The surface covered by the binder was a stretch of β-sheet with an exposed edge, bordered by loops and a helix and rich in charged side chains. It belonged to a NUDIX domain-containing protein from Candidatus Saccharibacteria.

Target sequence: MGHIHDKPGQIDQTVSAYVLRRDGDEVYIMLHNHKKLHKLLPVGGHVELDETPWSAMAHELTEESGYSVEELKILQPVVRIEKLDKVALHPQPFVVQTHNVVPGHYHTDMGYIFIAETHPRGRVADGESEDIRWFTRDGIVRIAEDDIWRDTRQMCLEIFDKFLANWQPLPATDFDCTWPRSS

Starting minibinder, 67 residues: MKKKRTVSIAIRPTKDKEGNDVLDVLVDMPSKDPDVYEAKMERFEDLTEEELKELKEKIKKEVEELN

Folding the sequences together gives this model.
């Protein structure tokens, strides 16, 4: 299903995961090569009608990278609300942006930054891109213009240059991804 | 190249769509670009312990040639 909302001017919500992993003295960021677009993109996808953004993010990580939230830390701002009564408190995205997908159709994307200690334990789901690459900051700078969207490159560089040093890693399991629950 | 990059190999027993026992071998391979690793996965059927050992050695040799 391509779009959840199909009337002109409507906006779908999407989520994106930028996963980083340290290997020796280097830090790498994960992108996958889209099967049809041949563009390097973060893992991500649509927030379905029965999902929160956080539950969608967990779902897309499993399907497109094989990571589960138990394997990951998530970067969060130091100044944040840590507890609210009678609600599920979800992690804060590092960026929220709206872009035009095709004329009349828009996505509002919530981006999240993850830290991984190892390879994912799971396998990429059938039908998803298996072309996963890990880049240093210099690797991101050198990706050819035809192989990456400008905004994707900018977000990767912002993560390396600002968020790694200024946001704190928390276990991703501190945030319940089973909402919305049904009894 | 002055700095040698490592390779990571994960071996996961699983089943294919037809229910046959297979091994998924996941490898983060250094690429020709020193700033890029490529995740690769190959699926094998009925590997003996000796064949698996040979596969690991083959992968290590390939990494040495890229470094």
């Amino acid at each position: 299903m391509g779009h959840i909302h199909d009337k002109p001017g409507q906006i779908d919500q999407t989520v994106s995961a930028y996963v980083l992993r340290r290997d020796g003295d280097e830090v790498y960021i994960m992108l996958h090569n889209h099967k049809k677009l041949h563009k390097l993109l973060p893992v991500g996808g649509h927030v379905e009608l029965d999902e929160t953004p956080w539950s969608a993010m967990a779902h897309e990580l499993t399907e497109e990278s094989g990571y589960s939230v138990e394997e990951l830390k998530i970067l969060q701002p130091v100044v944040r609300i840590e507890k609210l009564d009678k609600v599920a408190l979800h992690p804060q995205p590092f960026v929220v942006q709206t872009h035009n997908v095709v004329p009349g159709h828009y996505h509002t994307d919530m981006g999240y930054i993850f830290i991984a200690e190892t390879h994912p334990r799971g396998r990429v789901a059938d039908g998803e891109s298996e072309d996963i690459r890990w880049f240093t900051r210099d690797g991101i700078v050198r990706i050819a213009e035809d192989d990456i969207w400008r905004d994707t490159r900018q977000m990767c560089l912002e993560i390396f240059d600002k968020f790694l040093a200024n946001w704190q890693p928390l276990p991703a399991t501190d945030f319940d991804c089973t909402w919305p629950r049904s009894s | 190249m002055k700095k040698k990059r490592t390779v990571s190999i994960a071996i996961r027993p699983t089943k294919d769509k037809e229910g046959n026992d297979v091994l998924d071998v996941l490898v983060d391979m250094p690429s020709k670009d020193p700033d890029v690793y490529e995740a690769k996965m190959e699926r094998f059927e009925d590997l003996t312990e000796e064949e698996l050992k040979e596969l690991k050695e083959k992968i290590k040799k390939e990494v040495e040639e890229l470094n």

All structures and changes in binding were computed by prediction, and none was measured experimentally.

The binder's third strand and preceding loop lay along that edge, with Asp35, Tyr37 and Ala39 making backbone hydrogen bonds to target Thr136, Trp134 and Ile132, respectively. Each variant edited the running best binder, initially this starting design.

The first variant was p.Arg12Ala/p.Asp35Ser/p.Tyr37Met. Binder Arg12 had hydrogen-bonded to the backbone of target Pro120 and Arg121, Asp35 had salt-bridged target Arg142, and Tyr37 had rested against target Tyr28. The calculation disfavored the variant. No reliable binding pose emerged, perhaps because several anchors were altered together.

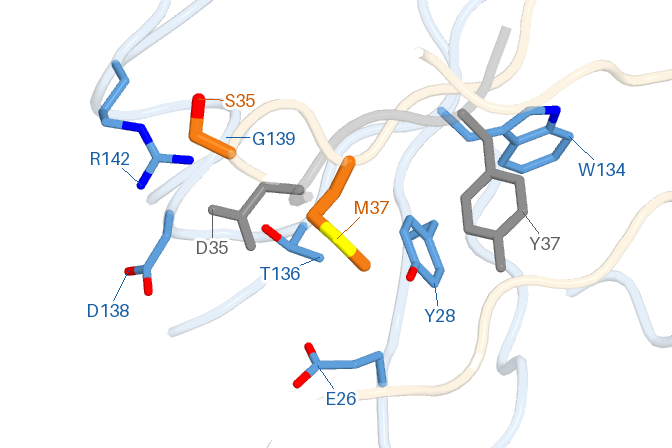
Edits p.Asp35Ser/p.Tyr37Met are overlaid on the earlier pose near target Tyr28 and Arg142, with old side chains gray, new ones orange and target residues blue. The close-ups each come from a single predicted structure, whose polar contacts are dashed; the discussion ignores those that don't recur across predictions.

In p.Asp24Ile/p.Asp28Phe/p.Arg43Asn, the binder's second-strand aspartates had formed salt bridges with target Arg123 and Arg21, respectively, and Arg43 had lain against target Arg123. This variant was predicted to bind more weakly. Its placement was uncertain, but removing acids that faced arginines plausibly cost charge complementarity.

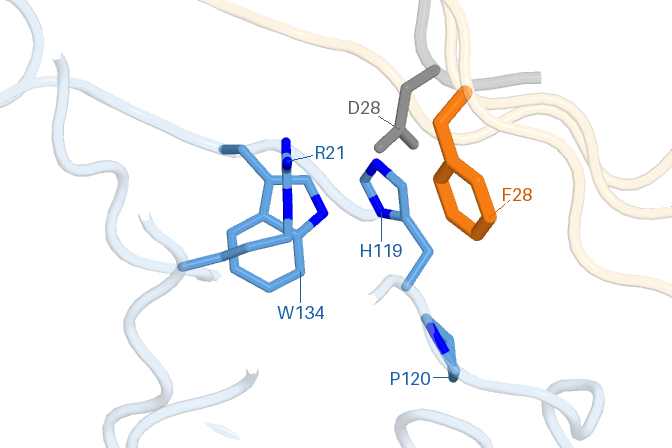
Edit p.Asp28Phe is shown with target Arg21 and His119.

Next came p.Glu38Lys/p.Glu42Tyr/p.Ile59Val. On the binder's third strand, Glu38 had only grazed target Ile132 and Arg133, while Glu42, like helical Ile59, had no lasting contact. The combination was expected to enhance affinity greatly and became the running best. Lys38 formed a salt bridge with target Asp131 and lay against target Arg133. Elsewhere, binder Lys2 paired with target Glu26 and binder Arg5 engaged target Asp23 and Tyr28, although binder Asp28 lost its salt bridge. Offering the target aspartate a positive partner was the likeliest explanation, but that edit was never tested alone.

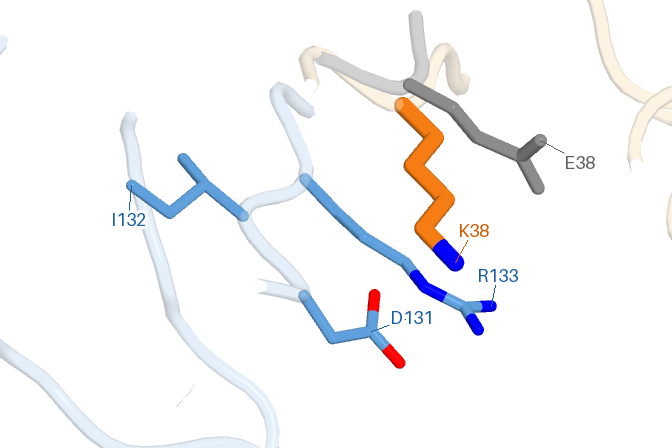
Edit p.Glu38Lys is shown with target Asp131, Ile132 and Arg133.

Variant p.Asp35Ser/p.Tyr37Arg/p.Lys38Glu changed the binder's partners for target Arg142 and Asp131, along with the tyrosine that now touched target Arg21, Tyr28, His119 and Trp134. Predicted binding was much weaker. Ser35 still hydrogen-bonded to target Arg142, but both salt bridges disappeared and Arg37 packed only against target Tyr28. Backbone pairing survived, suggesting that it was insufficient by itself.

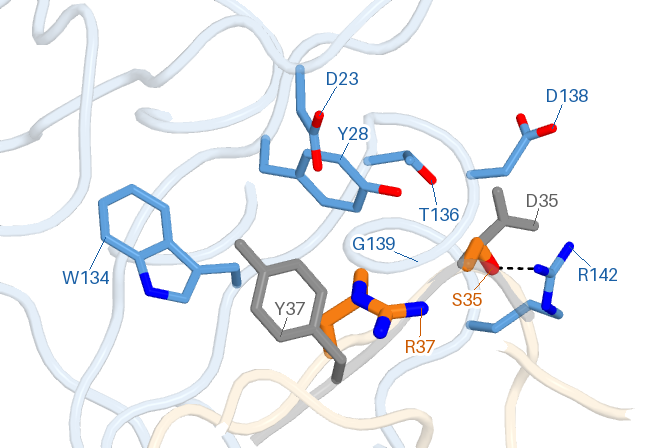
Edits p.Asp35Ser/p.Tyr37Arg appear beside target Tyr28, Trp134 and Arg142.

With p.Asp35Ile/p.Lys38Val/p.Arg43Glu, the replaced residues had contacted target Arg142, Asp131 and Arg123, respectively. The calculation strongly disfavored this set and could not place the binder with confidence. Hydrophobic side chains cannot form salt bridges, which may have outweighed any benefit from an acid near target Arg123.

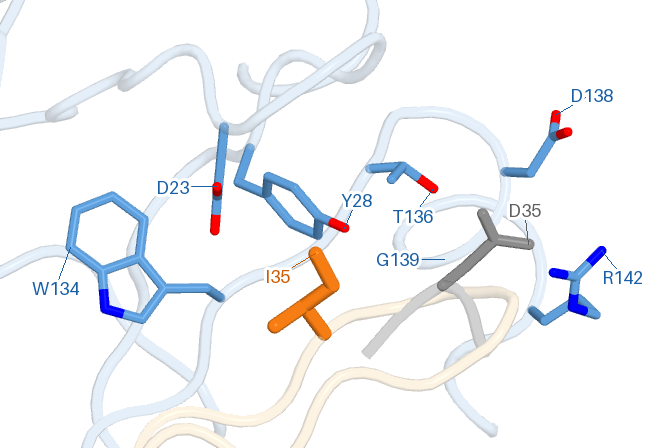
Edit p.Asp35Ile is overlaid on the earlier pose near target Thr136, Asp138 and Arg142.

Before p.Arg5Lys/p.Asp35Asn/p.Leu66Glu, binder loop residue Arg5 had engaged target Asp23 and Tyr28, Asp35 had paired with target Arg142, and helical Leu66 had brushed target Arg133. These edits were expected to hurt considerably. Lys5 and Glu66 made no stable contacts, and Asn35 kept its bonds to target Thr136 without the salt bridge. Even conservative edits apparently sacrificed useful geometry or charge.

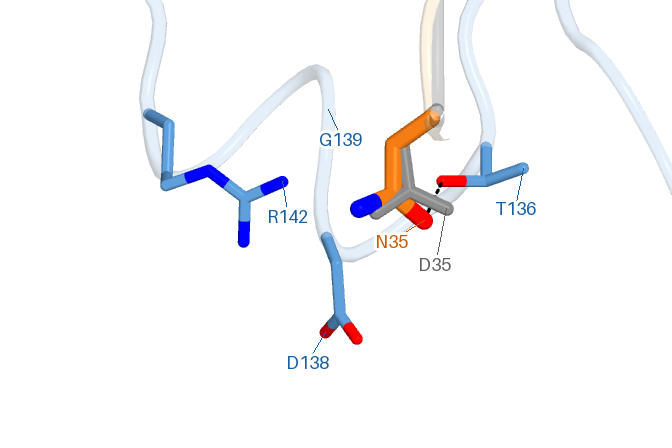
Edit p.Asp35Asn is drawn with target Thr136, Asp138 and Arg142.

Variant p.Arg12Ala/p.Lys38Arg/p.Leu66Met replaced residues that had touched target Pro120 and Arg121, paired with target Asp131, and skimmed target Arg133, respectively. A large reduction in affinity was expected. Arg38 preserved the salt bridge, whereas Ala12 and Met66 had no steady partners and binder Lys2 lost target Glu26. The cost may therefore have arisen outside position 38.

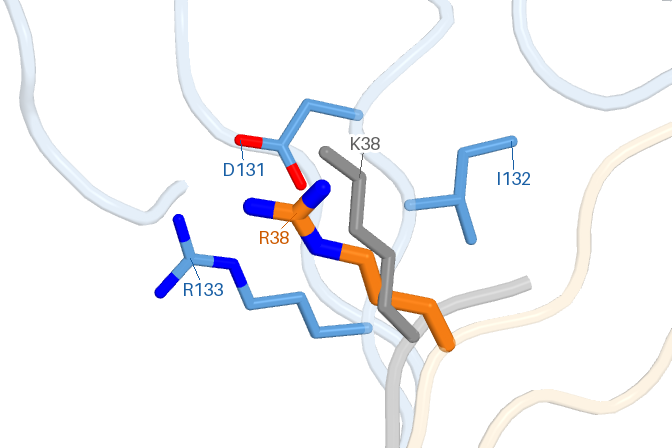
Edit p.Lys38Arg appears with target Asp131 and Arg133.

In p.Asp28Glu/p.Asp33Glu/p.Leu66Asn, binder Asp28 had hydrogen-bonded to target His119, loop residue Asp33 had salt-bridged target Arg142, and Leu66 had grazed target Arg133. The variant was disfavored by the calculation. Both longer acids kept those bonds, but Glu28 approached target Asp23. That repulsion, or the light contact lost at position 66, could have contributed.

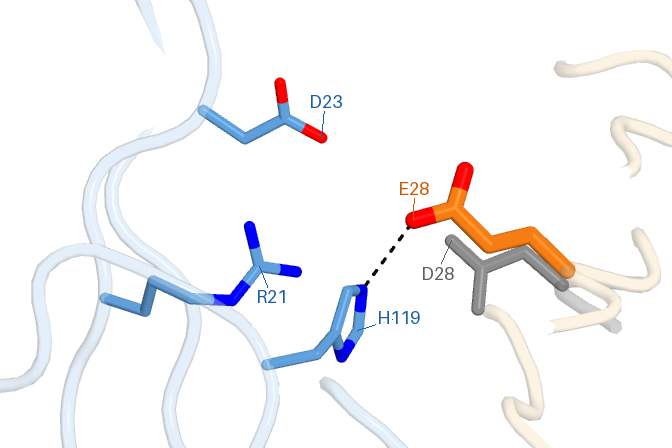
Edit p.Asp28Glu is shown among target Arg21, Asp23 and His119.

The edits p.Arg5Val/p.Tyr37Arg/p.Lys38Glu involved the binder's salt bridges to target Asp23 and Asp131 and its ring against target Tyr28, His119 and Trp134. The variant was predicted to bind far more weakly. Both bridges vanished, and Arg37 retained only part of the packing. Losing charge pairing and aromatic contact together was the probable cause.

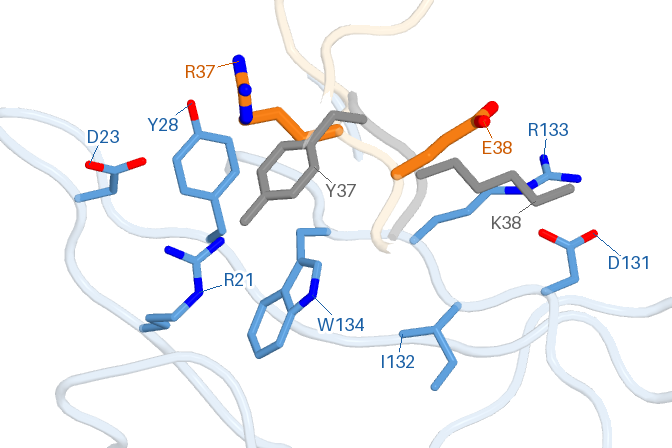
Edits p.Tyr37Arg/p.Lys38Glu are drawn with target Tyr28, Asp131 and Trp134.

For p.Leu23Thr/p.Ala39Ser/p.Glu51Lys, binder Ala39 had shared a backbone hydrogen bond with target Ile132, while second-strand Leu23 and helical Glu51 had no persistent target contact. Predicted to bind more tightly, this variant became the running best. Ser39 kept the backbone bond, Thr23 and Lys51 remained without partners, and binder Lys40 settled against target Glu130. These small differences did not clearly explain the gain.

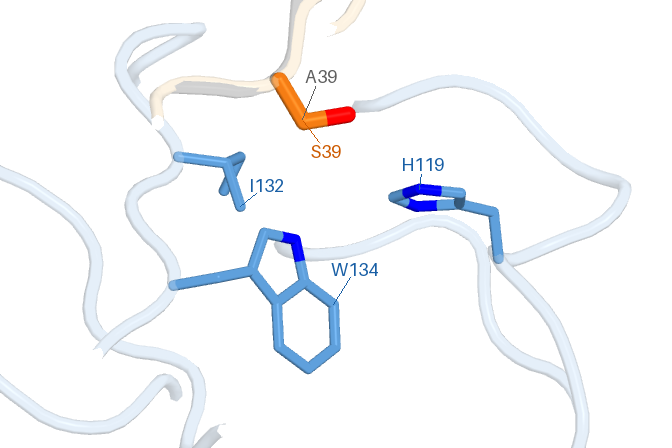
Edit p.Ala39Ser appears beside target His119, Ile132 and Trp134.

Variant p.Asp35Asn/p.Tyr37Lys/p.Leu66Glu altered the acid facing target Arg142, the tyrosine bonded to target Arg21, and the leucine near target Arg133. It was expected to reduce affinity sharply. Lys37 gained a salt bridge with target Asp23, but binder Arg5 lost that same partner. The new pair probably could not offset this loss, the reduced ring packing and the missing charge at position 35.

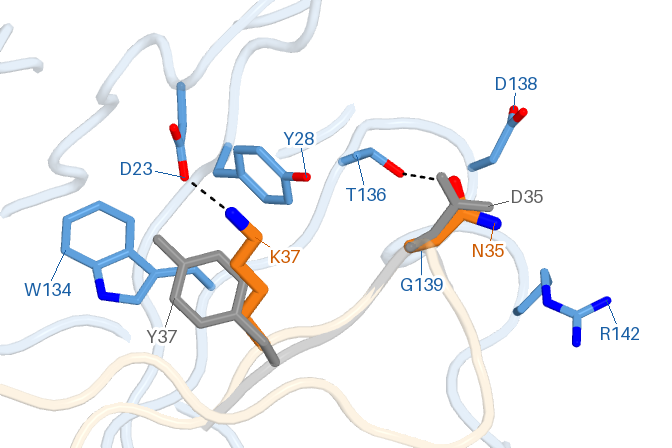
Edits p.Asp35Asn/p.Tyr37Lys are shown with target Asp23, Tyr28 and Thr136.

In p.Leu26Ile/p.Asp33Ser/p.Lys40Glu, the binder's second-strand Leu26 had rested on target His119, while Asp33 and Lys40 had salt-bridged target Arg142 and Glu130. The calculation heavily disfavored the combination. No dependable pose was found, though deleting one charge pair and making another repulsive offered a plausible reason.

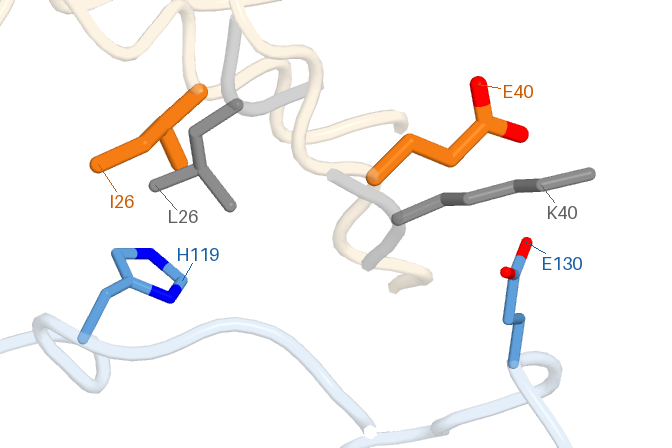
Edits p.Leu26Ile/p.Lys40Glu appear with target His119 and Glu130.

Before p.Asp24Asn/p.Asp28Ser/p.Met41Asp, binder Asp24 and Met41 had pressed against target Arg123, and Asp28 had hydrogen-bonded to target His119. The edits were expected to hurt. Asn24 and Ser28 made only glancing contacts, and Asp41 touched target Arg123 without forming a salt bridge. Binder Lys40 also lost its bridge, so several modest losses may have accumulated.

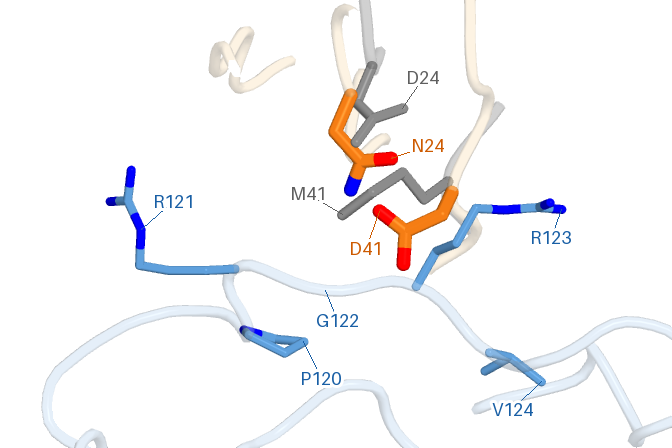
Edits p.Met41Asp/p.Asp24Asn are drawn near target Arg121 and Arg123.

With p.Asp33Asn/p.Tyr37Trp/p.Leu66Ala, the original residues had paired with target Arg142, nestled among the target's rings, and brushed target Arg133, respectively. Much weaker binding was predicted. Asn33 lacked the salt bridge, Trp37 lost target Arg21 and His119, and binder Arg5 lost its bonds. The larger ring, lacking tyrosine's hydroxyl, may have fitted poorly despite being aromatic.

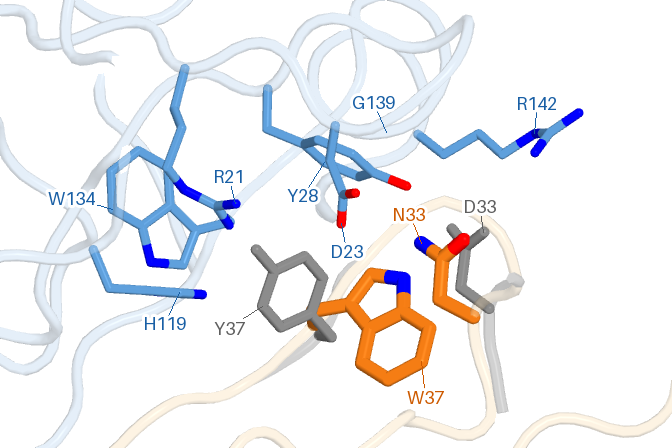
Edits p.Tyr37Trp/p.Asp33Asn are shown with target Tyr28, Trp134 and Arg142.

Variant p.Arg12Gln/p.Asp35Gly/p.Lys38Pro replaced partners of target Pro120, Arg142 and Asp131, respectively. It was strongly disfavored by the calculation. Gln12 still bonded to the target backbone, but the binder shifted and lost salt bridges at positions 5, 33, 35 and 38. Flexible glycine and proline, which suits strands poorly, may have unsettled the pairing segment.

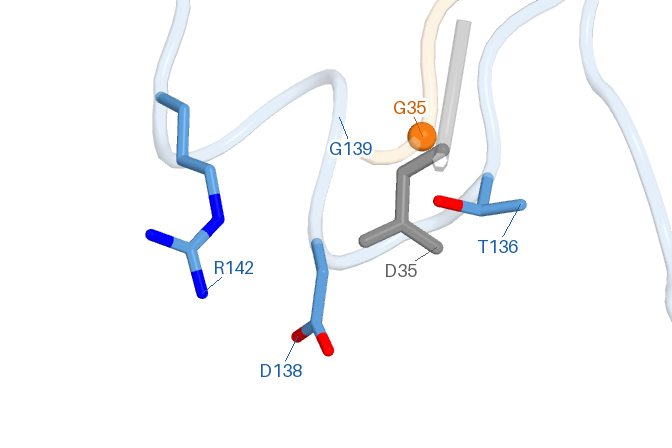
Edit p.Asp35Gly appears beside target Thr136, Asp138 and Arg142.

In p.Arg5Ile/p.Lys38Ile/p.Arg43His, binder Arg5 and Lys38 had paired with target Asp23 and Asp131, and Arg43 had leaned on target Arg123. Expected affinity fell steeply. Ile38 and His43 packed against target Arg133 and Arg123, but both salt bridges were gone, as was that of binder Lys40. Packing seemed a poor substitute for complementary charge here.

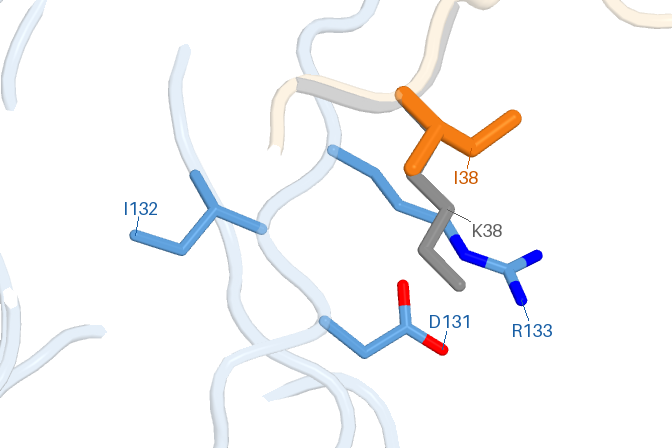
Edit p.Lys38Ile is drawn with target Asp131, Ile132 and Arg133.

The edits p.Arg5Ser/p.Asp24Glu/p.Leu66Asp changed residues that had bonded to target Asp23 and Tyr28, lain against target Arg123, and skimmed target Arg133, respectively. They were expected to hurt substantially. None of the replacements kept those contacts. Binder Lys4 picked up target Asp23, apparently without making up for the losses.

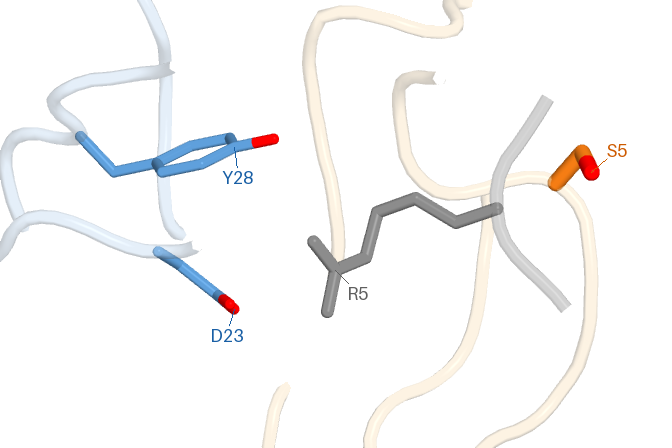
Edit p.Arg5Ser is shown with target Asp23 and Tyr28.

The best design overall carried p.Glu38Lys/p.Glu42Tyr/p.Ile59Val together with p.Leu23Thr/p.Ala39Ser/p.Glu51Lys. Its interface was confidently modelled, and it was predicted to bind far more tightly than the start.

Final sequence: MKKKRTVSIAIRPTKDKEGNDVTDVLVDMPSKDPDVYKSKMYRFEDLTEEKLKELKEKVKKEVEELN

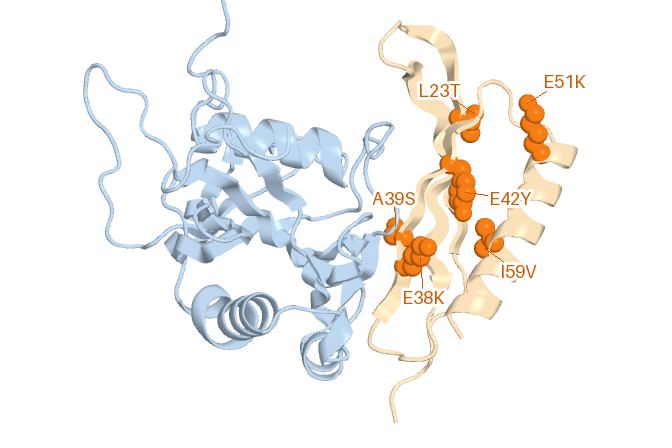
The whole final complex is shown with the target pale blue, the binder pale orange and side chains differing from the start as orange spheres.

Because edits always came in groups, preferences at single positions remained inferences. The predictions favored a binder that paired its backbone with the target's edge through positions 35, 37 and 39, with tyrosine at 37 offering a ring to target Tyr28, His119 and Trp134 and a hydrogen bond to target Arg21. Around this core they favored matched charges: binder aspartates 33 and 35 for target Arg142, binder lysines 2, 38 and 40 for target Glu26, Asp131 and Glu130, and binder Arg5 for target Asp23. Binder Arg12, Asp24, Leu26, Asp28, Met41 and Arg43 covered the target loop from His119 to Arg123.

The predictions disfavored combinations that neutralized or reversed the matched charges, replaced binder Tyr37, or put glycine and proline into the pairing segment. Sets that replaced binder Arg12 or the lightly touching Leu66 also fared poorly, as did those with seemingly mild edits such as p.Arg5Lys and p.Asp28Glu.